# Mutating a minibinder against TssD

Our target is the type VI secretion system tube protein TssD.

Target sequence: MSIKISMSINGRDQGLISKNCTSKESQGDNSLLEYLDEITVITLKHEMTGSENPEDDSYPPLVITKYLDLSSPMLMNALVNEEMIDCEISVYKELPSGSSEKLYSIALTGGAIIDIHTRHRKPPKNESGTQEKLSILYHTATYTHYGRTAGSFSFVNSTYSKGFQ

Starting binder: KKKKKKLHLSIYIGQGGKLIFILSNDDDEVEKIEIEVNDDDDDDDDDDDEKDDALEKAFEKLMEAPKKLQEIQERRRRRREEEQ

The two are predicted to dock like this:
């Protein structure tokens, strides 16, 4: 059993930025996959602080890492042009049989790519491909659990809400 | 001594199937959940069931924070409306 993370992302101007980004290109797997239009995510980090006092709120961007793939030039375009994006980051449980089960998702709406870092860490022992670190700002985040106690909750990045016109 | 009326959530999911959730609430209570899932060499069915159950419980626990954030924000919105 293993955990897989993927992301679909839509740009207001460019459309589906994650189009054709699934394992077919990045992993060389010959199996037919049902989610060809998702970016493979290596790591996910999200922090937040909510308070009854608005001055104590903190909603830093959500951060993911990924390998270079077909989305990379479109993501750079979105950064440079300040394109509004929506995305969904999904966490799956993969069974040895090859089947997968969605456990959890984080959907970001009214978002933007605000930073892209390319990383060639000197590997201590291995040759990883080039990685990108994306910082994704958002207006609203929705957390969804698909397991035994399913549920969905949304919150607003209150530090961002004044920026829309 | 006033610590806070703050809810903090930190989520990391990464390489090797490592999950780290850190939750902090009003009274300096800090809860940390660490789970490692990607164990390729274990085909023991009982082991998989234990990992699956721990994973489910971790995500159930994780949902407490976004739920509470939503409640805090709704209370703040209602308070603003009542002041008008």

Every structure and binding change we discuss comes from a prediction model's assessment of the interface, not from measurement.

## Mutant 1

We begin by changing binder Leu7 to Gln, Tyr12 to Met and Gln15 to Met. The predicted effect on binding is neutral. Position 7 keeps its backbone hydrogen bond to target Gly50, which needs no particular side chain. Position 12 lets go of target Thr43, while Met15 picks it up. The starting design remains our parent sequence.

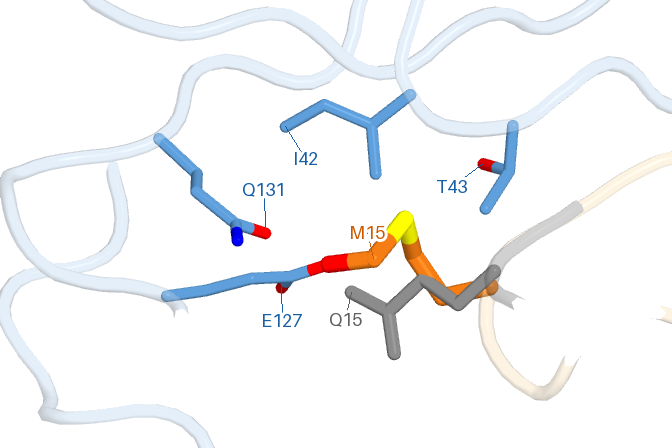
Gln15 to Met near target Ile42 and Thr43, with the old side chain gray, the new one orange and target residues blue. The close-ups each come from a single predicted structure, whose polar contacts are dashed; the text follows the consensus of the predictions, so the two can differ.

## Mutant 2

Next come Ile11 to Tyr and Lys32 to Arg. The computed consequence for complex formation is a gain. On the binder's first strand, Tyr11 adds packing against target Leu44 and His46 and a hydrogen bond to target Tyr143. Position 32 makes no lasting contact, so the tyrosine probably matters more. We carry both mutations forward.

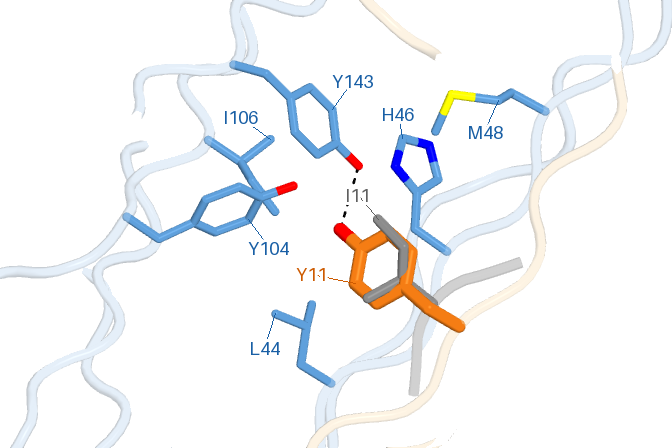
Ile11 to Tyr among target Leu44, His46 and Tyr143.

## Mutant 3

With Tyr11 to Asn and Ile72 to Glu, predicted binding moves sharply downward. No reliable complex emerges. Asparagine may be too small and polar to replace the ring, and Glu72 may repel target Glu52, which the isoleucine touches.

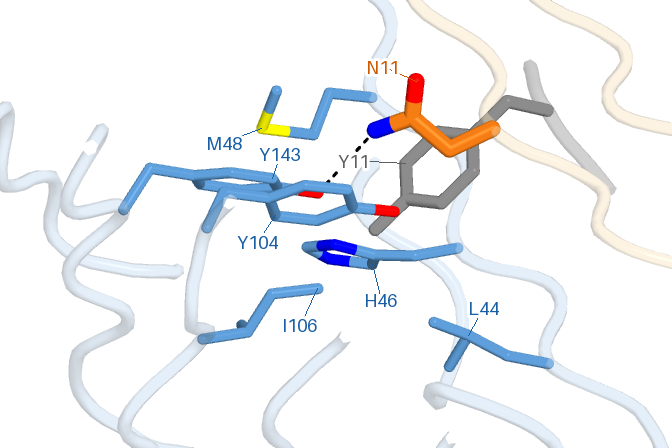
Tyr11 to Asn beside target Leu44, His46 and Tyr143.

## Mutant 4

Set against the parent sequence, a mutant with Lys6 to His, Leu9 to Lys and Gly17 to Tyr is far inferior in modelled binding. The binder cannot be placed with confidence. One suspect is the charge at position 9, where leucine rests against the target's hydrophobic Met48.

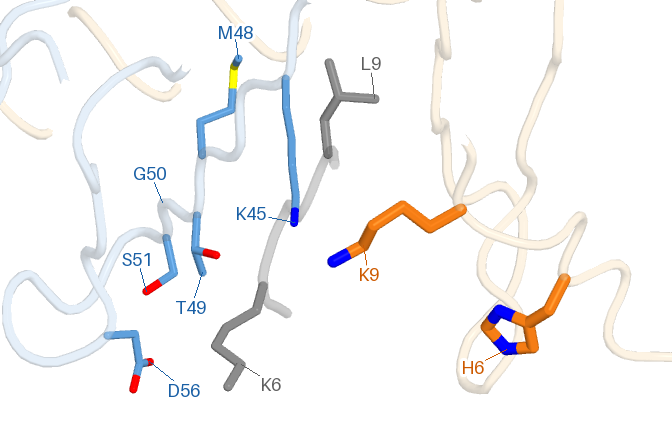
Leu9 to Lys and Lys6 to His, overlaid on the parent's pose, near target Met48 and Asp56.

## Mutant 5

The effect of Gln15 to Ala and Lys18 to Gln is predicted to be neutral. In its loop, Ala15 preserves both the packing and the backbone hydrogen bond with target Ile42, so a long side chain seems unnecessary. Position 18 has no stable partner either way.

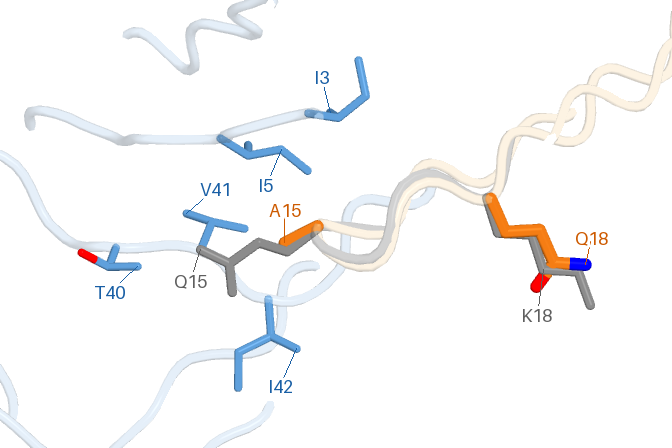
Gln15 to Ala and Lys18 to Gln, with target Ile3 and Ile42.

## Mutant 6

Now take Tyr11 to Ile, Gly14 to Asp and Pro66 to Ile. They make no real difference to predicted complex formation. Ile11 gives up target Leu44 and Tyr143, Asp14 meets target Thr43, and Ile66, in the helix, touches target Tyr143. Gains and losses may cancel.

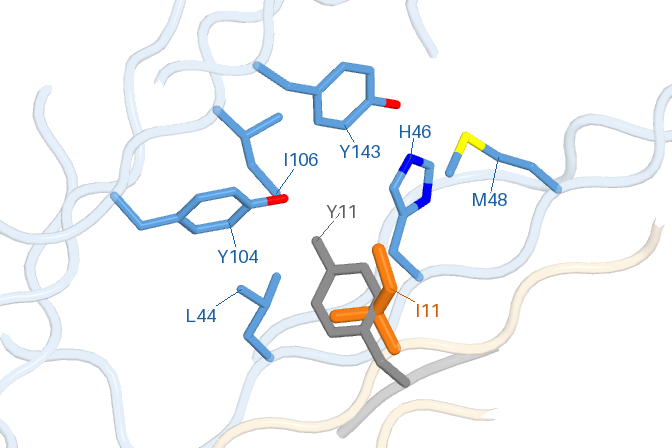
Tyr11 to Ile facing target Leu44, His46 and Tyr143.

## Mutant 7

For Ser10 to Arg with Phe59 to Met, the direction of computed binding is downward. Arg10 gains a salt bridge to target Glu47, and Met59 still meets target Leu103 and Tyr104. But the helix loses contacts with target Tyr143, Gly147 and Thr149, perhaps because flexible methionine seats it less well than a ring.

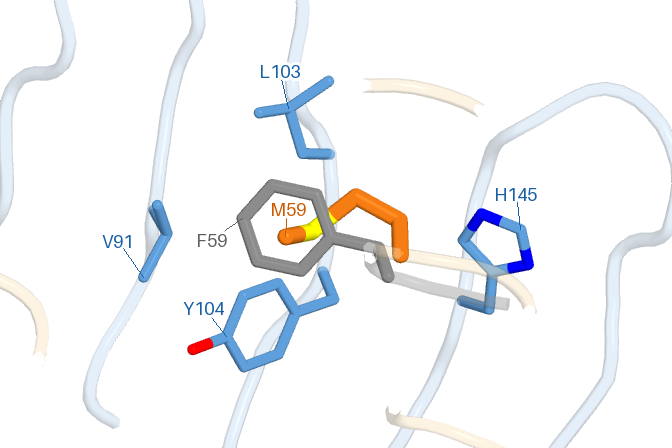
Phe59 to Met beside target Leu103 and Tyr104.

## Mutant 8

We compare Tyr11 to Met plus Arg79 to His with the parent sequence, and predicted binding is practically indistinguishable. Met11 lies against target Leu44 and Ile106, apparently a workable hydrophobic substitute. His79 drops the salt bridge to target Glu52, which looks dispensable here.

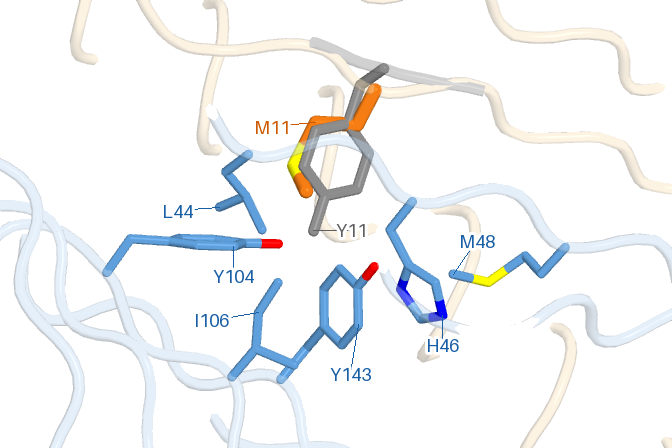
Tyr11 to Met near target Leu44 and Ile106.

## Mutant 9

The modelled effect of His8 to Ile and Leu9 to Val is strongly detrimental. Ile8 cannot make histidine's hydrogen bond to target Thr49. The shorter Val9 keeps its backbone bond to target Met48 but loses the packing. Strand pairing alone seems insufficient, though we cannot separate the two mutations.

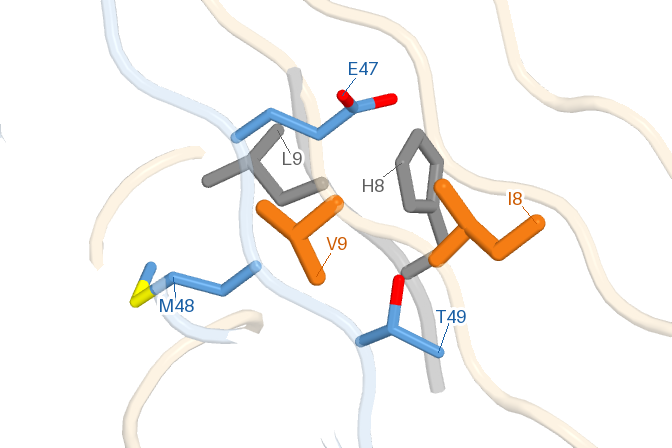
Leu9 to Val and His8 to Ile opposite target Glu47, Met48 and Thr49.

## Mutant 10

Consider Gly17 to Trp and Asp52 to Glu. The expected consequence for complex formation is a large loss. Binder Glu52 retains the salt bridge to target Lys93 but no longer packs against it. Trp17 finds no steady partner, and its bulk might disturb the binder's second strand. The contacts alone don't explain so large a drop.

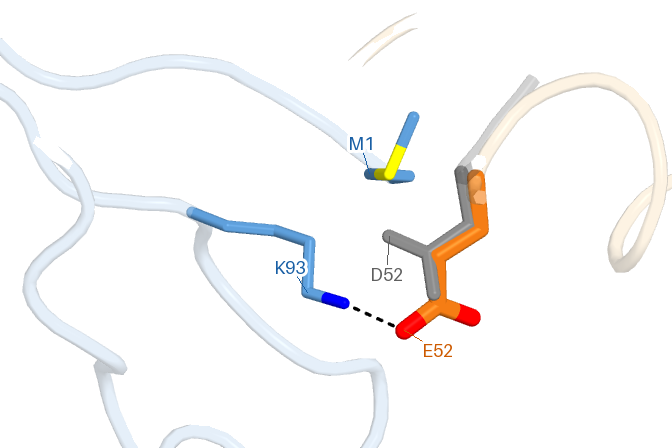
Binder Asp52 to Glu near target Met1 and Lys93.

## Mutant 11

Ile13 to Leu, Leu62 to Val and Lys67 to Ser send predicted binding steeply downward. Leu13 and Ser67 keep the existing contacts, but Val62 loses target Tyr104 and only grazes target Tyr143. Plausibly, valine is too short for this aromatic patch, and it also suits a helix less well.

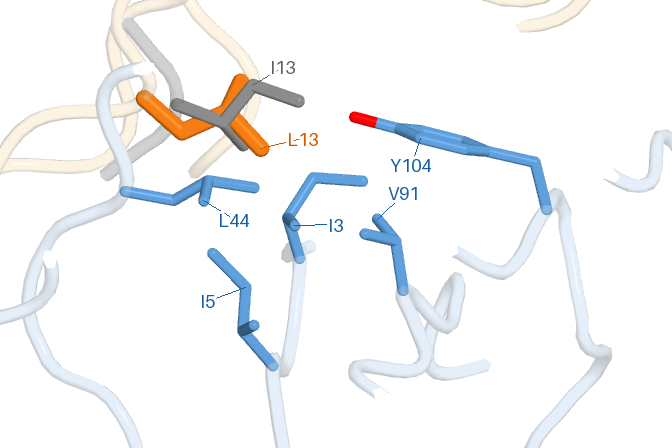
Ile13 to Leu among target Ile5, Leu44 and Val91.

## Mutant 12

Here we have His8 to Asp, Tyr11 to Gln and Asp39 to Ser. Beside the parent sequence, computed binding is far inferior. Without a trustworthy pose, we can only infer why: Asp8 may repel target Glu47, and Gln11 offers a polar amide to a largely hydrophobic site.

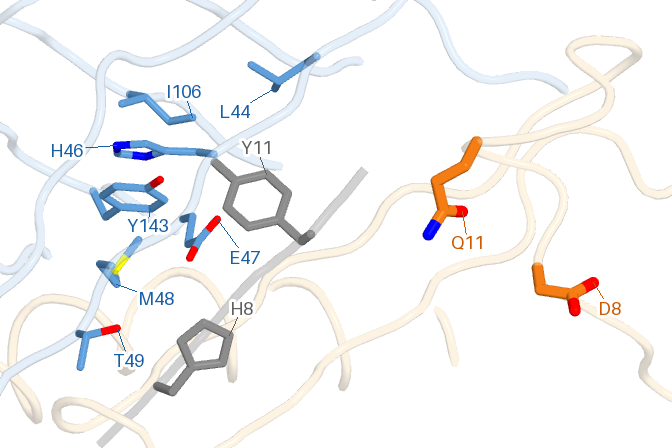
Tyr11 to Gln and His8 to Asp, overlaid on the parent's pose, near target Leu44, Glu47 and Tyr143.

## Mutant 13

The predicted effect of Leu9 to Ile, Ser10 to Arg and Pro66 to Ile is favorable. Ile9 holds on to target Met48, and Arg10 to target Glu47. Ile66 keeps proline's partners, target Tyr143 and Phe155, and adds target Met48 and Phe153. Binder Tyr11 now reaches target Met48 and Tyr104 too.

This suggests a better-filled hydrophobic cluster. Context seems to matter, since Ile66 and Arg10 each appear earlier in mutants that bring no gain. All three mutations join the parent sequence.

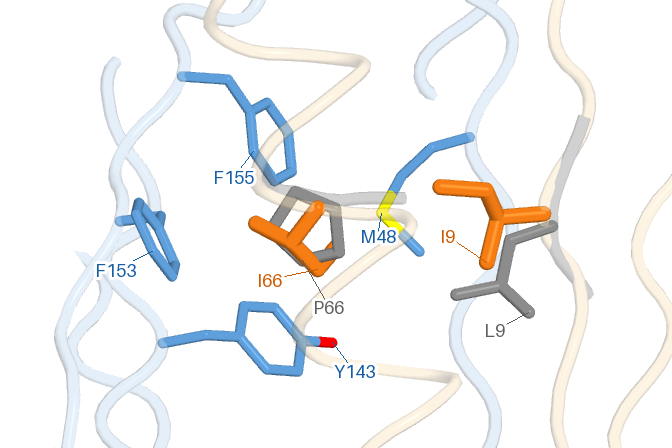
Pro66 to Ile and Leu9 to Ile, with target Met48, Tyr143, Phe153 and Phe155.

## Mutant 14

For Ile66 to Arg, Arg76 to Gln and Arg79 to Glu, the modelled consequence is a large loss in complex formation. Arg66 brings charge among the target's aromatic rings, and binder positions 9, 11 and 66 all lose their packing with target Met48. The other two mutations remove salt bridges to target Asp57 and Glu52. Both disruptions may contribute.

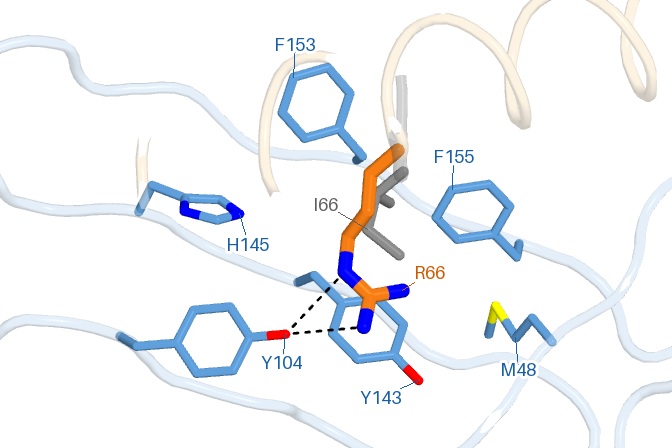
Ile66 to Arg among target Met48, Tyr104, Tyr143 and Phe155.

## Mutant 15

With Lys4 to Met, Ile13 to Glu and Gly14 to Ala, expected binding heads sharply downward. Positions 4 and 14 only brush the target, before and after. Glu13 loses target Ile3, Val91 and Tyr104, so a carboxylate in this hydrophobic pocket is the likeliest cause.

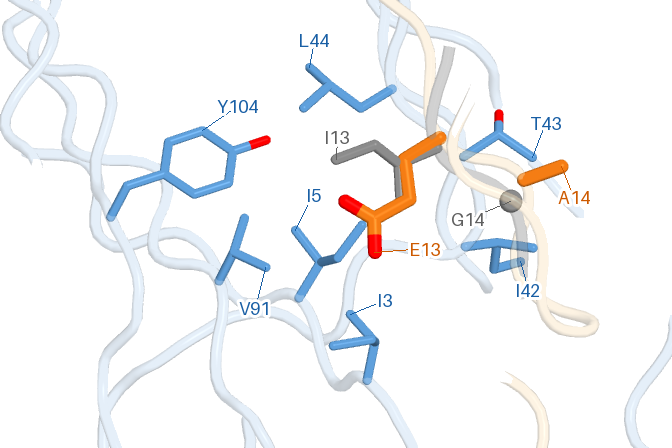
Ile13 to Glu and Gly14 to Ala near target Ile3, Ile5, Val91 and Tyr104.

## Mutant 16

Against the parent sequence, the mutant with Gln15 to Ala and Glu56 to Asp is essentially indistinguishable in predicted binding. Alanine again maintains the contacts with target Ile42. The binder's shorter Asp56 forfeits a salt bridge to target Arg148, perhaps tolerably because binder Glu60 also pairs with that arginine.

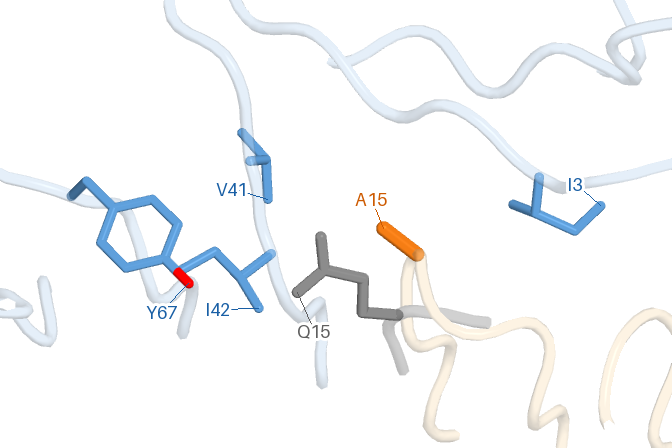
Gln15 to Ala beside target Val41 and Ile42.

## Mutant 17

The computed effect of Lys4 to Tyr, Tyr11 to Leu and Glu56 to Asp is neutral. Position 4 stays peripheral, and position 56 again releases target Arg148. Leu11 keeps only the backbone bond to target His46. The contacts don't explain why losing the ring costs so little.

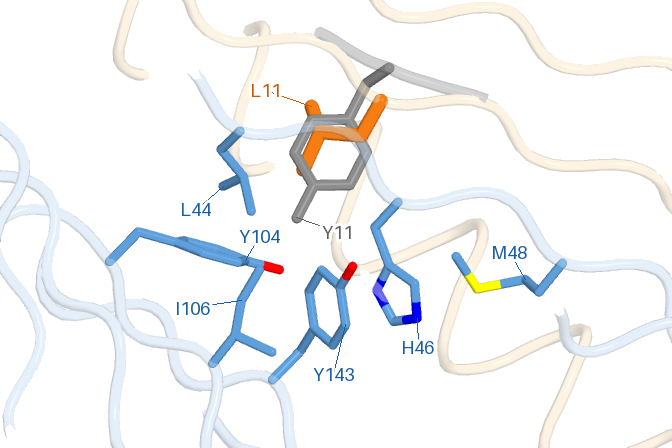
Tyr11 to Leu near target His46, Met48 and Tyr143.

## What TssD wants from a binder

Our best predicted design is mutant 13, which carries Leu9 to Ile, Ser10 to Arg, Ile11 to Tyr, Lys32 to Arg and Pro66 to Ile.

Final binder: KKKKKKLHIRYYIGQGGKLIFILSNDDDEVERIEIEVNDDDDDDDDDDDEKDDALEKAFEKLMEAIKKLQEIQERRRRRREEEQ

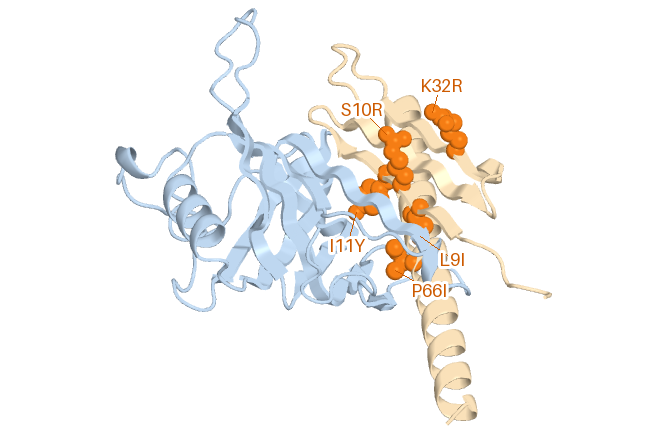
The final complex, with the target pale blue, the binder pale orange and side chains that differ from the start as orange spheres.

The predictions favor a binder strand that pairs with the target backbone from Ile42 to Gly50 and presents hydrophobic side chains: leucine or isoleucine at 9, tyrosine at 11 and isoleucine at 13. Methionine, leucine and isoleucine also serve at 11 in the combinations tried. On the strand's other face, His8 offers a hydrogen bond to target Glu47 or Thr49.

They also favor a helix that covers the target's aromatic patch and Met48, using binder Phe59, Leu62, Met63, Ile66 and Leu69. Complementary charges flank this core, with binder Asp52 meeting target Lys93 and binder Arg76 meeting target Asp57. Binder positions 15, 56 and 79 look more forgiving.

What should we avoid? The predictions argue against charged or amide side chains at binder positions 9, 11, 13 and 66, valine at 9 or 62, and bulky rings in place of Gly17. Each warning is an inference, because every mutant changes more than one residue.